Antibody mutants against the phosphocarrier protein NPr

A helical isoleucine, ringed by light-chain side chains, stood out at the starting antibody's site on its target, the phosphocarrier protein NPr of Enterobacterales. All structures and outcomes here were computed, and experiments might show something different.

Target: MKTHEVIIRSEEGLHARPAADFVDKSISFTSKITLEKDGEIFNAKSITSVLSMGACKNDKIIIMADGADEAFAIADLTSLLNAVE

Starting antibody Fv: VH: EVQLQESGPSLVKPSQTLSLTCSVTGDSITSRNWSWIRKFPGNKLEYMGYISSIGGTGYHPSLKSRISITRDTSKNQYYLQLNSVTTEDTATYYCARFILDYWGQGTSVTVSS VL: DIVLTQSPATLSVTPGDSVSLSCRASQSIEDLLHWYQQKSHESPRLLIKYVFLLESGIPSRFSGSGSGTDFTLSINSVETEDFGMYFCQQLLGKIFTFGGGTKLEIK

Computed backbone of the complex, before any changes:
């Protein structure tokens, strides 16, 4: 299992289209991928779970990936969140 | 804008190998996973398999012994090879981005002697 | 394998009717279901992601609902351009699978 902390940079946070883009990327990996915010756990492969997290700009989240492609999943998902403008 | 285009033969003889090319523009094949899908006569869709952003593959179990998906990152192309074809492989073949949001226009392949 | 069963196989309607198309999964696929439209001589077109997220450019008369194993595509007031094939697709398994399709045709 591999984990990485990310600060949300998007002005809109992780809502609507950014959330759908994140879930699209998450599904492309075979690893189990979960998110943690404020001690709660969310399924990165479920759009309703990601939306319910309610992540806003400057929120800290932890990406957790467990599987054969976990390192690539962490790297790609982190890059996706950092490229948002 | 992402665009995909299939190319290859429209007629292949039984027992031969079907080889198709997907040319991708507007996106890098190393930034996404990419799929092959086919549509049989009678409107049945079959997901054949994918190649990942890092070059790993996954295949439909029924095709695993005779399918190969490869890529050439310098040409931004990926390929389908299906060995030992029969008339049951007659279909329209599509390439698509992994989550199937962008599709090629499809190429019709007939397997016939 | 995750089997998707679509019903009905054919749905004959008059433009202006409202319709519902069913997709049932052999096991829970949570919210990992897409809907596609395919008109004659065209490639499949993604309509709805993840049960209910309408793709850009898709008319608001299309909507999706459901979760787990039972899913519905609804078209409110069918228009003549809506006739064609509709497919559901699951994204939970390692290999995606499609439903057998529903043909929406003019009565």
């Amino acid at each position: 299992m591999k984990t990485h902390e990310v600060i949300i940079r998007s002005e809109e946070g992780l809502h609507a289209r950014p959330a759908a883009d994140f879930v699209d990327k998450s599904i492309s990996f075979t690893s189990k991928i979960t998110l943690e915010k404020d001690g709660e756990i969310f399924n990165a492969k479920s759009i309703t779970s990601v939306l319910s997290m309610g992540a806003c700009k400057n929120d800290k989240i932890i990406i957790m990936a467990d599987g054969a492609d976990e390192a690539f999943a962490i790297a790609d998902l982190t890059s996706l969140l950092n490229a948002v403008e | 804008e992402v665009q995909l285009q299939e190319s290859g033969p429209s007629l292949v003889k039984p027992s031969q190998t079907l080889s198709l090319t997907c040319s991708v523009t507007g996106d890098s094949i190393t930034s996404r996973n990419w799929s092959w899908i086919r549509k049989f006569p009678g409107n049945k869709l079959e997901y054949m398999g994918y190649i990942s952003s890092i070059g790993g593959t996954g295949y439909h179990p029924s095709l695993k012994s005779r399918i190969s998906i490869t890529r050439d990152t310098s040409k931004n192309q990926y390929y389908l090879q299906l060995n030992s074809v029969t008339t049951e492989d007659t279909a329209t073949y599509y390439c698509a981005r992994f989550i199937l949001d962008y599709w090629g226009q499809g190429t019709s392949v007939t397997v016939s002697s | 394998d995750i089997v998707l069963t679509q019903s009905p196989a054919t749905l004959s309607v008059t433009p202006g009717d409202s319709v519902s198309l069913s997709c049932r999964a052999s096991q829970s696929i949570e919210d990992l279901l897409h809907w596609y439209q395919q008109k004659s001589h065209e490639s499949p077109r993604l309509l709805i992601k993840y049960v209910f997220l309408l793709e850009s450019g898709i008319p608001s008369r299309f909507s999706g609902s459901g979760s787990g194993t039972d899913f519905t595509l609804s078209i409110n007031s069918v228009e003549t351009e809506d006739f064609g094939m509709y497919f559901c697709q699951q994204l939970l398994g390692k290999i995606f699978t499609f439903g057998g399709g529903t043909k929406l045709e003019i009565k």

Numbering ran sequentially along each chain. H: and L: mark the binder's heavy and light chains, and target residues carry no prefix. The isoleucine was I47, and L:Y50 lay against it, V23 and I27 while hydrogen-bonding to D24. The heavy chain reached S28 and F72. Each mutant was compared with the template, the best design so far.

The first mutant, H:I99T, replaced a CDR-H3 isoleucine that rested against D24. Its engagement with the target was predicted to be impaired, and the starting design remained the template. No reliable pose emerged. The smaller, more polar threonine may have covered this part of the helix less well in these surroundings.

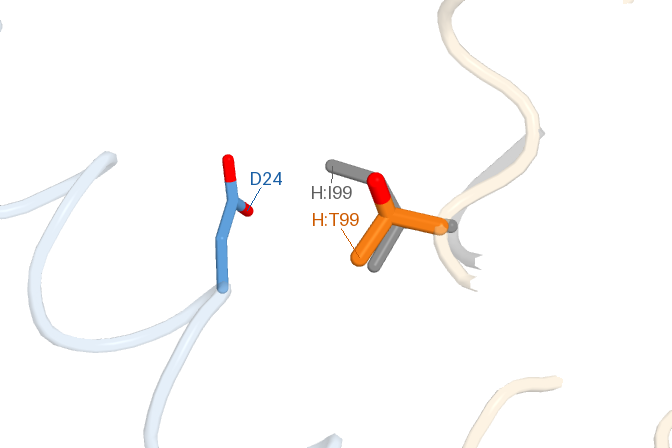
H:I99T near D24, overlaid on the earlier pose, with the old side chain gray, the new one orange and target residues blue. The close-ups each come from a single predicted structure, whose polar contacts are dashed; a bond that most other predictions lack is treated as absent in the text.

H:I54V trimmed a CDR-H2 isoleucine that lay against F72. The mutant was classed as lowering predicted affinity. Its placement was uncertain, but valine is one carbon shorter and plausibly reached the aromatic ring less well.

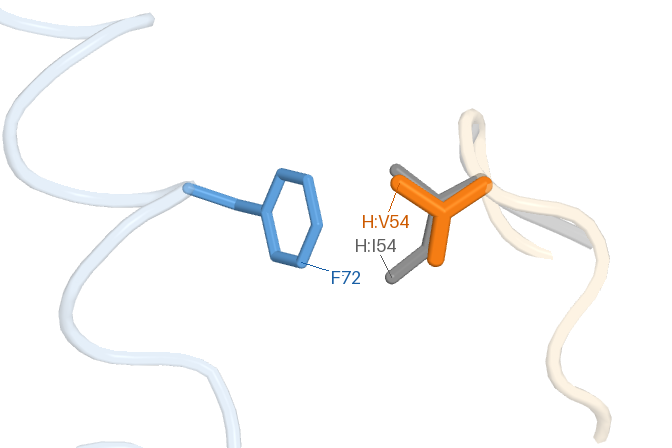
H:I54V beside F72, overlaid on the earlier pose.

H:R32N+H:S53L+H:I99T changed three positions. H:R32 in CDR-H1 had sat near the like-charged K25, H:S53 in CDR-H2 had grazed D76, and H:I99 had rested on D24. This was a predicted improvement, and the mutant became the template. H:N32 brushed S28, H:L53 packed against F29, D69 and F72, and H:T99 met I27 and S28. Relief of charge repulsion and added hydrophobic packing were both plausible causes. Since H:I99T had fared worse alone, the gain probably depended on one or both companions, which were not separated.

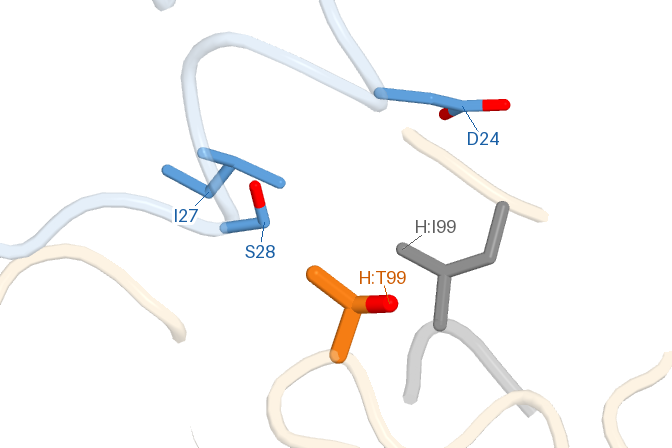
The H:I99T swap of the triple mutant, with D24, I27 and S28.

L:L32F enlarged a CDR-L1 leucine that only skimmed I27 and K45. Following this swap, the target was expected to be bound far worse than by the template. The complex had no dependable pose. Light contact need not mean spare room, and the rigid ring may have crowded the interface or its own loop.

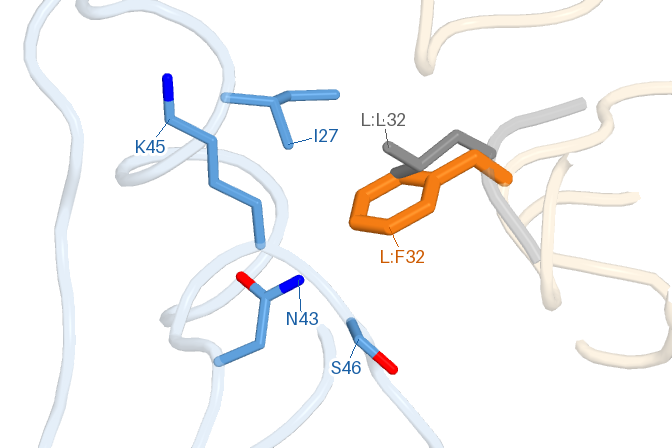
L:L32F among I27, N43, K45 and S46.

L:D31T replaced the CDR-L1 aspartate that hydrogen-bonded to S46, T48 and the backbone of I47 and T48, while packing against S46 and I47. With threonine, modelled binding weakened, and the pose became uncertain. A carboxylate suits the hydroxyls and free backbone amides at the start of a helix, and a neutral hydroxyl probably could not sustain that network.

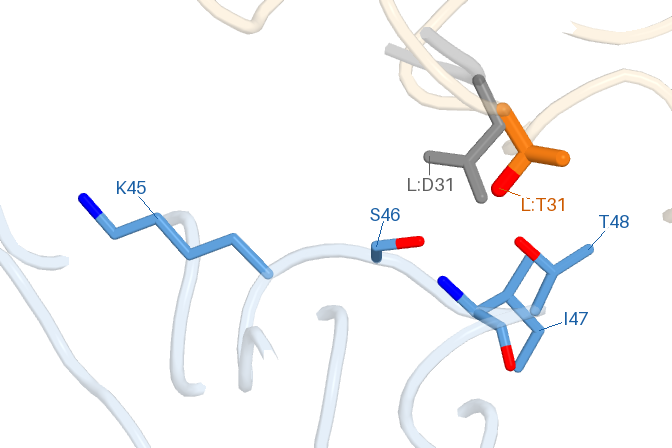
L:D31T beside K45, S46, I47 and T48.

L:F52M exchanged a CDR-L2 phenylalanine lying on I47. Engagement was predicted to be severely impaired, and no trustworthy arrangement was found. Methionine is also hydrophobic, so the loss suggested that the broad, rigid face of the ring mattered.

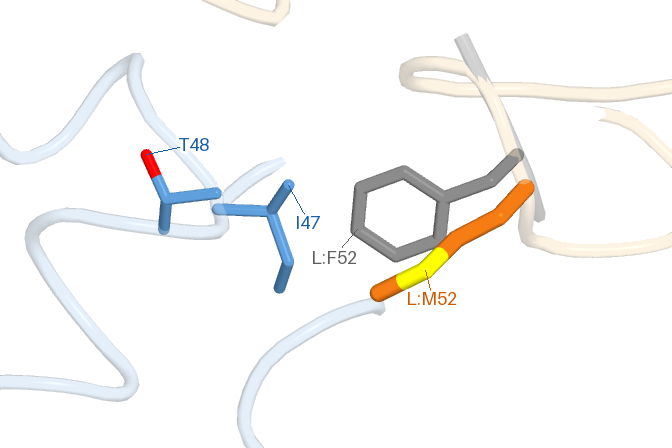
L:F52M near I47 and T48.

H:Y50S+H:L53I+L:D31R altered the CDR-H2 tyrosine resting on T30, the leucine against F29, D69 and F72, and the aspartate bonded around S46 to T48. The mutant was classed as sharply lowering predicted affinity. Its contacts could not be read with confidence. Arginine reversed the charge and offered donors where acceptors had served, but the lost ring and reshaped leucine could also have contributed.

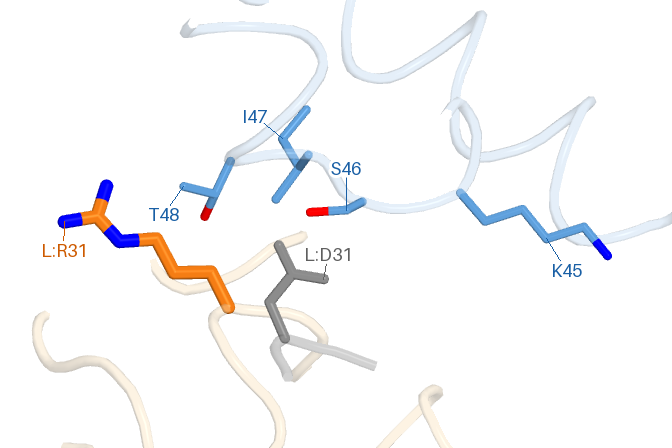
The L:D31R swap of the triple mutant, with K45, S46, I47 and T48.

L:L91K put lysine in place of a CDR-L3 leucine that packed against I27. The computed result was a large regression from the template, without a settled pose. A charge beside a hydrophobic side chain would likely have shed water with nothing to pair with.

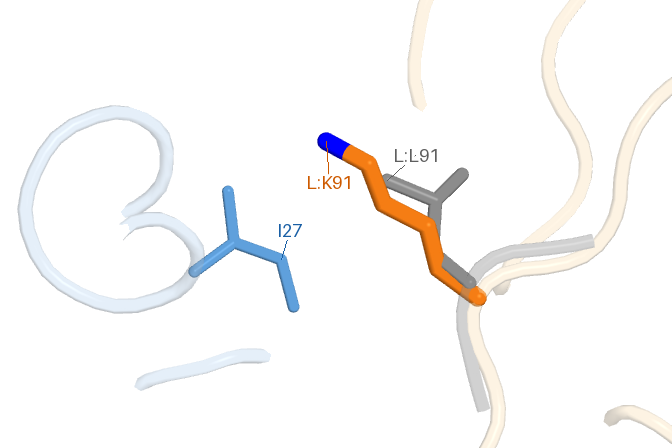
L:L91K beside I27, overlaid on the earlier pose.

H:L53A+L:D31Y+L:L91P replaced the leucine on F29, D69 and F72, the aspartate at S46 to T48, and the leucine on I27. Following these swaps, the target was expected to be bound much worse. The antibody could not be placed reliably. Alanine gave up bulk, tyrosine gave up the carboxylate and proline may have bent CDR-L3, but their shares were unknown.

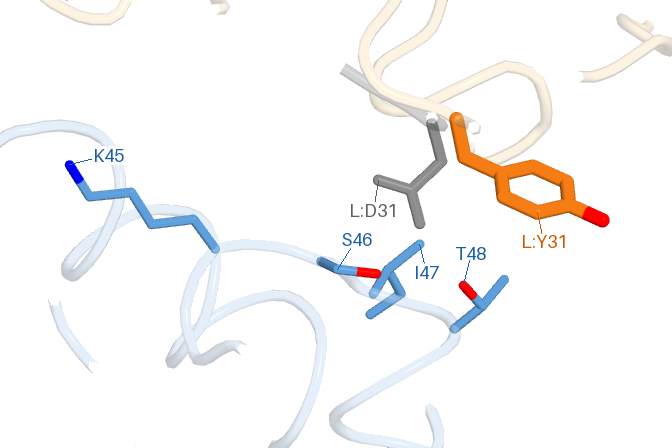
The L:D31Y swap of the triple mutant near K45, S46, I47 and T48, overlaid on the earlier pose.

L:D31Y was then made alone, again removing the aspartate that bonded to S46, I47 and T48. Modelled binding weakened greatly, with no credible pose, so this swap sufficed for a large loss. Threonine had cost less, which suggested that bulk added to the penalty of losing the carboxylate.

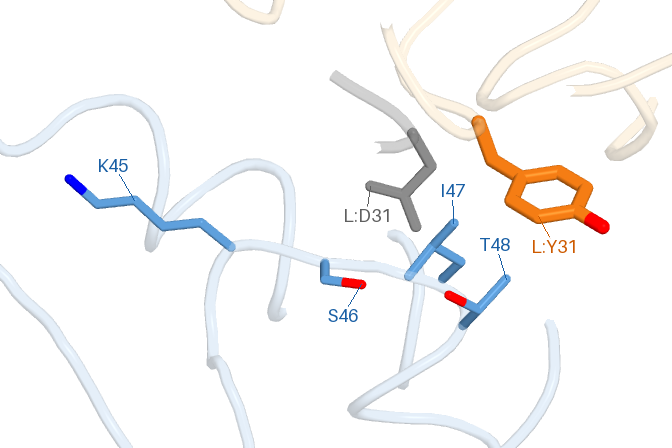
L:D31Y with K45, S46, I47 and T48.

H:T99G removed the CDR-H3 side chain that lay against I27 and S28. Engagement was predicted to be impaired, and the binding mode was unresolved. Glycine probably left a gap and loosened the loop.

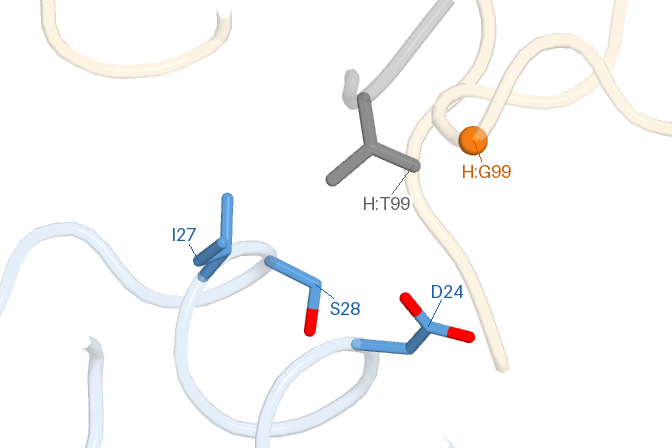
H:T99G near D24, I27 and S28.

H:N33H replaced the CDR-H1 asparagine that hydrogen-bonded to the backbone of S28. The mutant was classed as strongly lowering predicted affinity and gave no firm pose. Histidine can also donate a hydrogen bond, but its larger ring may have missed the geometry that a fixed backbone partner demands.

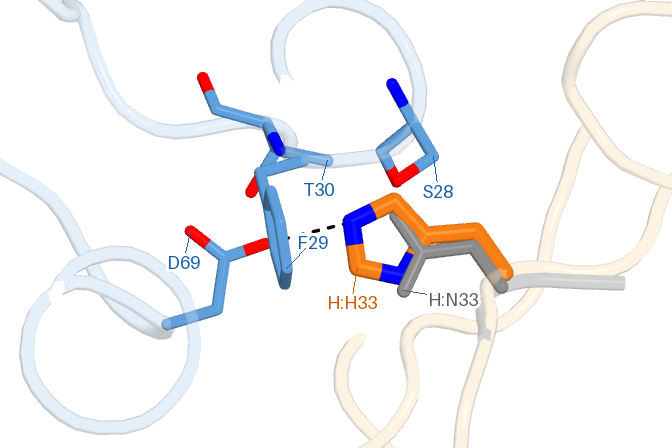
H:N33H among S28, F29, T30 and D69.

L:L53G stripped away a CDR-L2 leucine that covered A20 and I47. This was a large computed regression, and the placement was doubtful. The swap presumably uncovered a hydrophobic patch and made the loop more flexible.

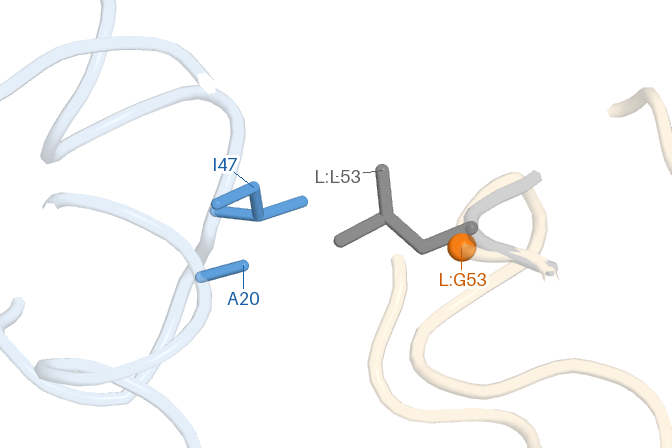
L:L53G near A20 and I47, overlaid on the earlier pose.

L:K49L changed a framework lysine that lay against D24 and formed a salt bridge with it. Afterward, the target was expected to be bound far worse than by the template. No convincing pose remained. Leucine likely left the carboxylate partly buried without its countercharge.

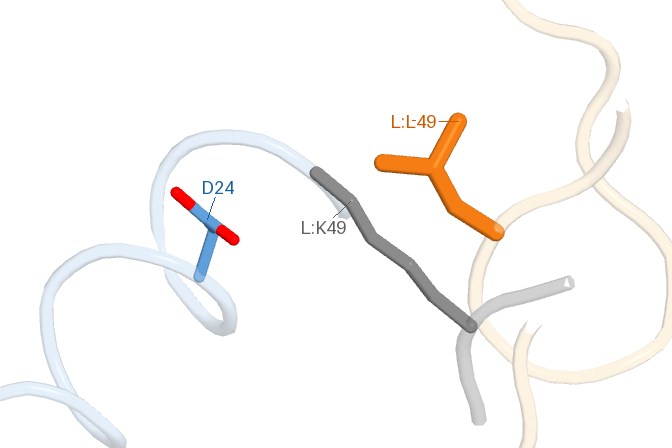
L:K49L beside D24.

H:I54F enlarged the CDR-H2 isoleucine, which in this template touched A68 and F72. With phenylalanine, modelled binding improved, and the mutant became the template. The new ring packed against F72, while the A68 contact dropped away. Together with the earlier loss for valine, this suggested that F72 favored a larger hydrophobic partner, perhaps an aromatic one.

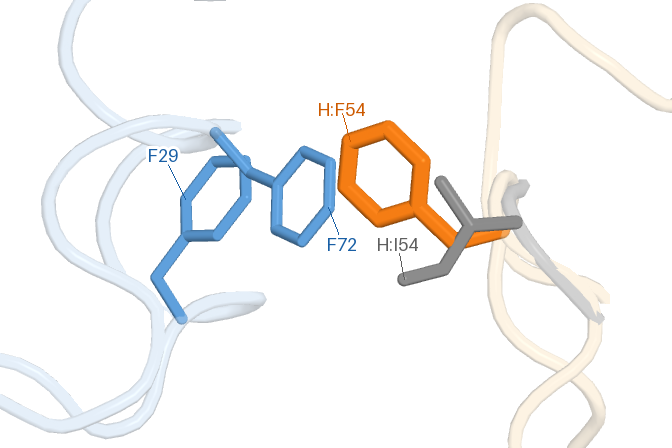
H:I54F with F29 and F72, the old binder overlaid on the new pose.

L:K94R exchanged a CDR-L3 lysine that had no lasting contact with the target. Engagement was predicted to be greatly enhanced, and this mutant became the template. The arginine hydrogen-bonded to the backbone of I27 and S28 and lay against T30. Since the charge was unchanged, the gain probably came from the longer reach and spread of donors in the guanidinium group, which suit exposed carbonyls at the end of a helix.

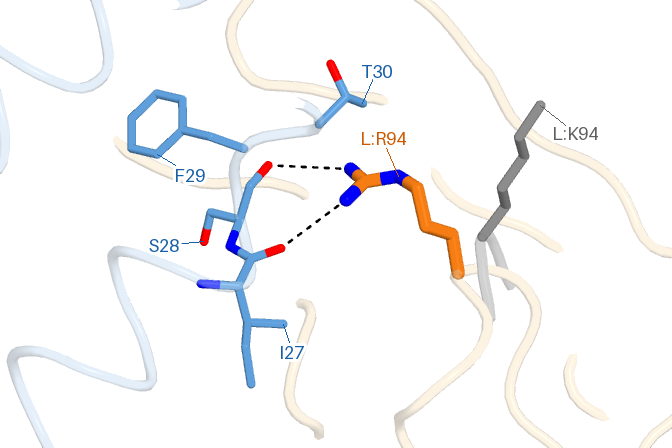
L:K94R with I27, S28, F29 and T30.

L:E55D shortened a CDR-L2 glutamate that formed a salt bridge with R17. The mutant was classed as roughly preserving predicted affinity, and the template was kept. The aspartate made no persistent contact, so the bridge had apparently contributed little, perhaps because water competed for both charges.

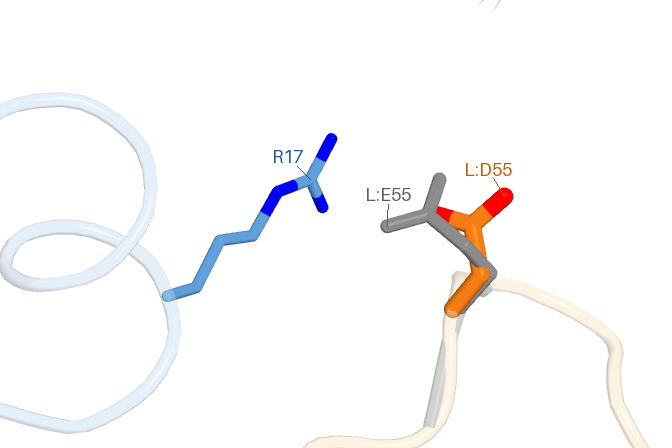
L:E55D near R17.

L:S56L replaced a CDR-L2 serine with no stable target contact. The computed result was essentially no change, and the swap was not carried forward. Leucine only grazed R17, probably burying too little surface to matter.

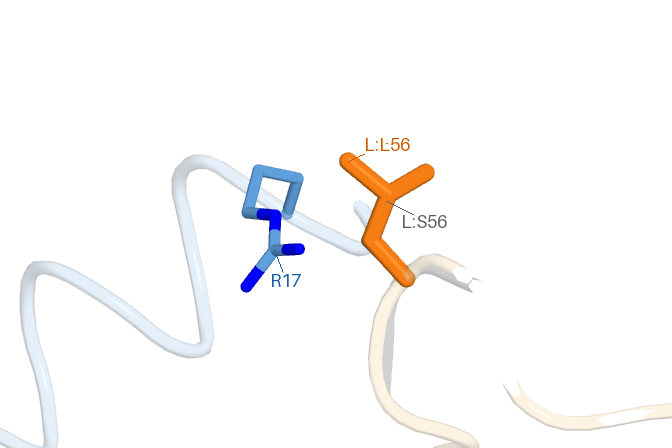
L:S56L near R17.

The best design overall carried H:R32N+H:S53L+H:I54F+H:I99T+L:K94R. It had a confidently modelled interface and was predicted to bind far better than the start.

Final design: VH: EVQLQESGPSLVKPSQTLSLTCSVTGDSITSNNWSWIRKFPGNKLEYMGYISLFGGTGYHPSLKSRISITRDTSKNQYYLQLNSVTTEDTATYYCARFTLDYWGQGTSVTVSS VL: DIVLTQSPATLSVTPGDSVSLSCRASQSIEDLLHWYQQKSHESPRLLIKYVFLLESGIPSRFSGSGSGTDFTLSINSVETEDFGMYFCQQLLGRIFTFGGGTKLEIK

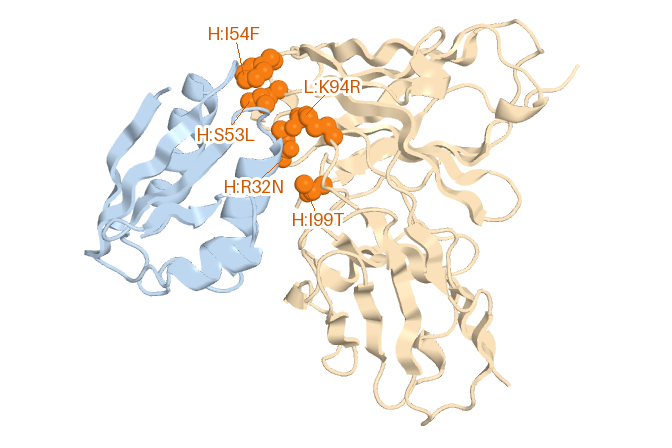
The whole final complex, with the target pale blue, the binder pale orange and side chains that differ from the start as orange spheres.

The predictions favored hydrophobic cover over I47 and its neighbors, with an aromatic ring at L:F52 and leucine at L:L53, alongside L:Y50, which was never varied. Near I27 they favored leucines at L:L32 and L:L91. Across the site, F72 suited the large ring of H:F54, and H:L53 covered F29, although that leucine's own contribution was not isolated.

The favored polar partners were specific: a compact carboxylate at L:D31 for S46 to T48, a positive charge at L:K49 for D24, and donors at H:N33 and L:R94 for the backbone around I27 and S28. The positions near R17 were indifferent to the swaps tried. The predictions argued against replacing the aspartate or the salt-bridging lysine, adding bulk at L:L32 or H:N33, putting a charge at L:L91, and trimming away the packing at H:F54, H:T99 or L:L53.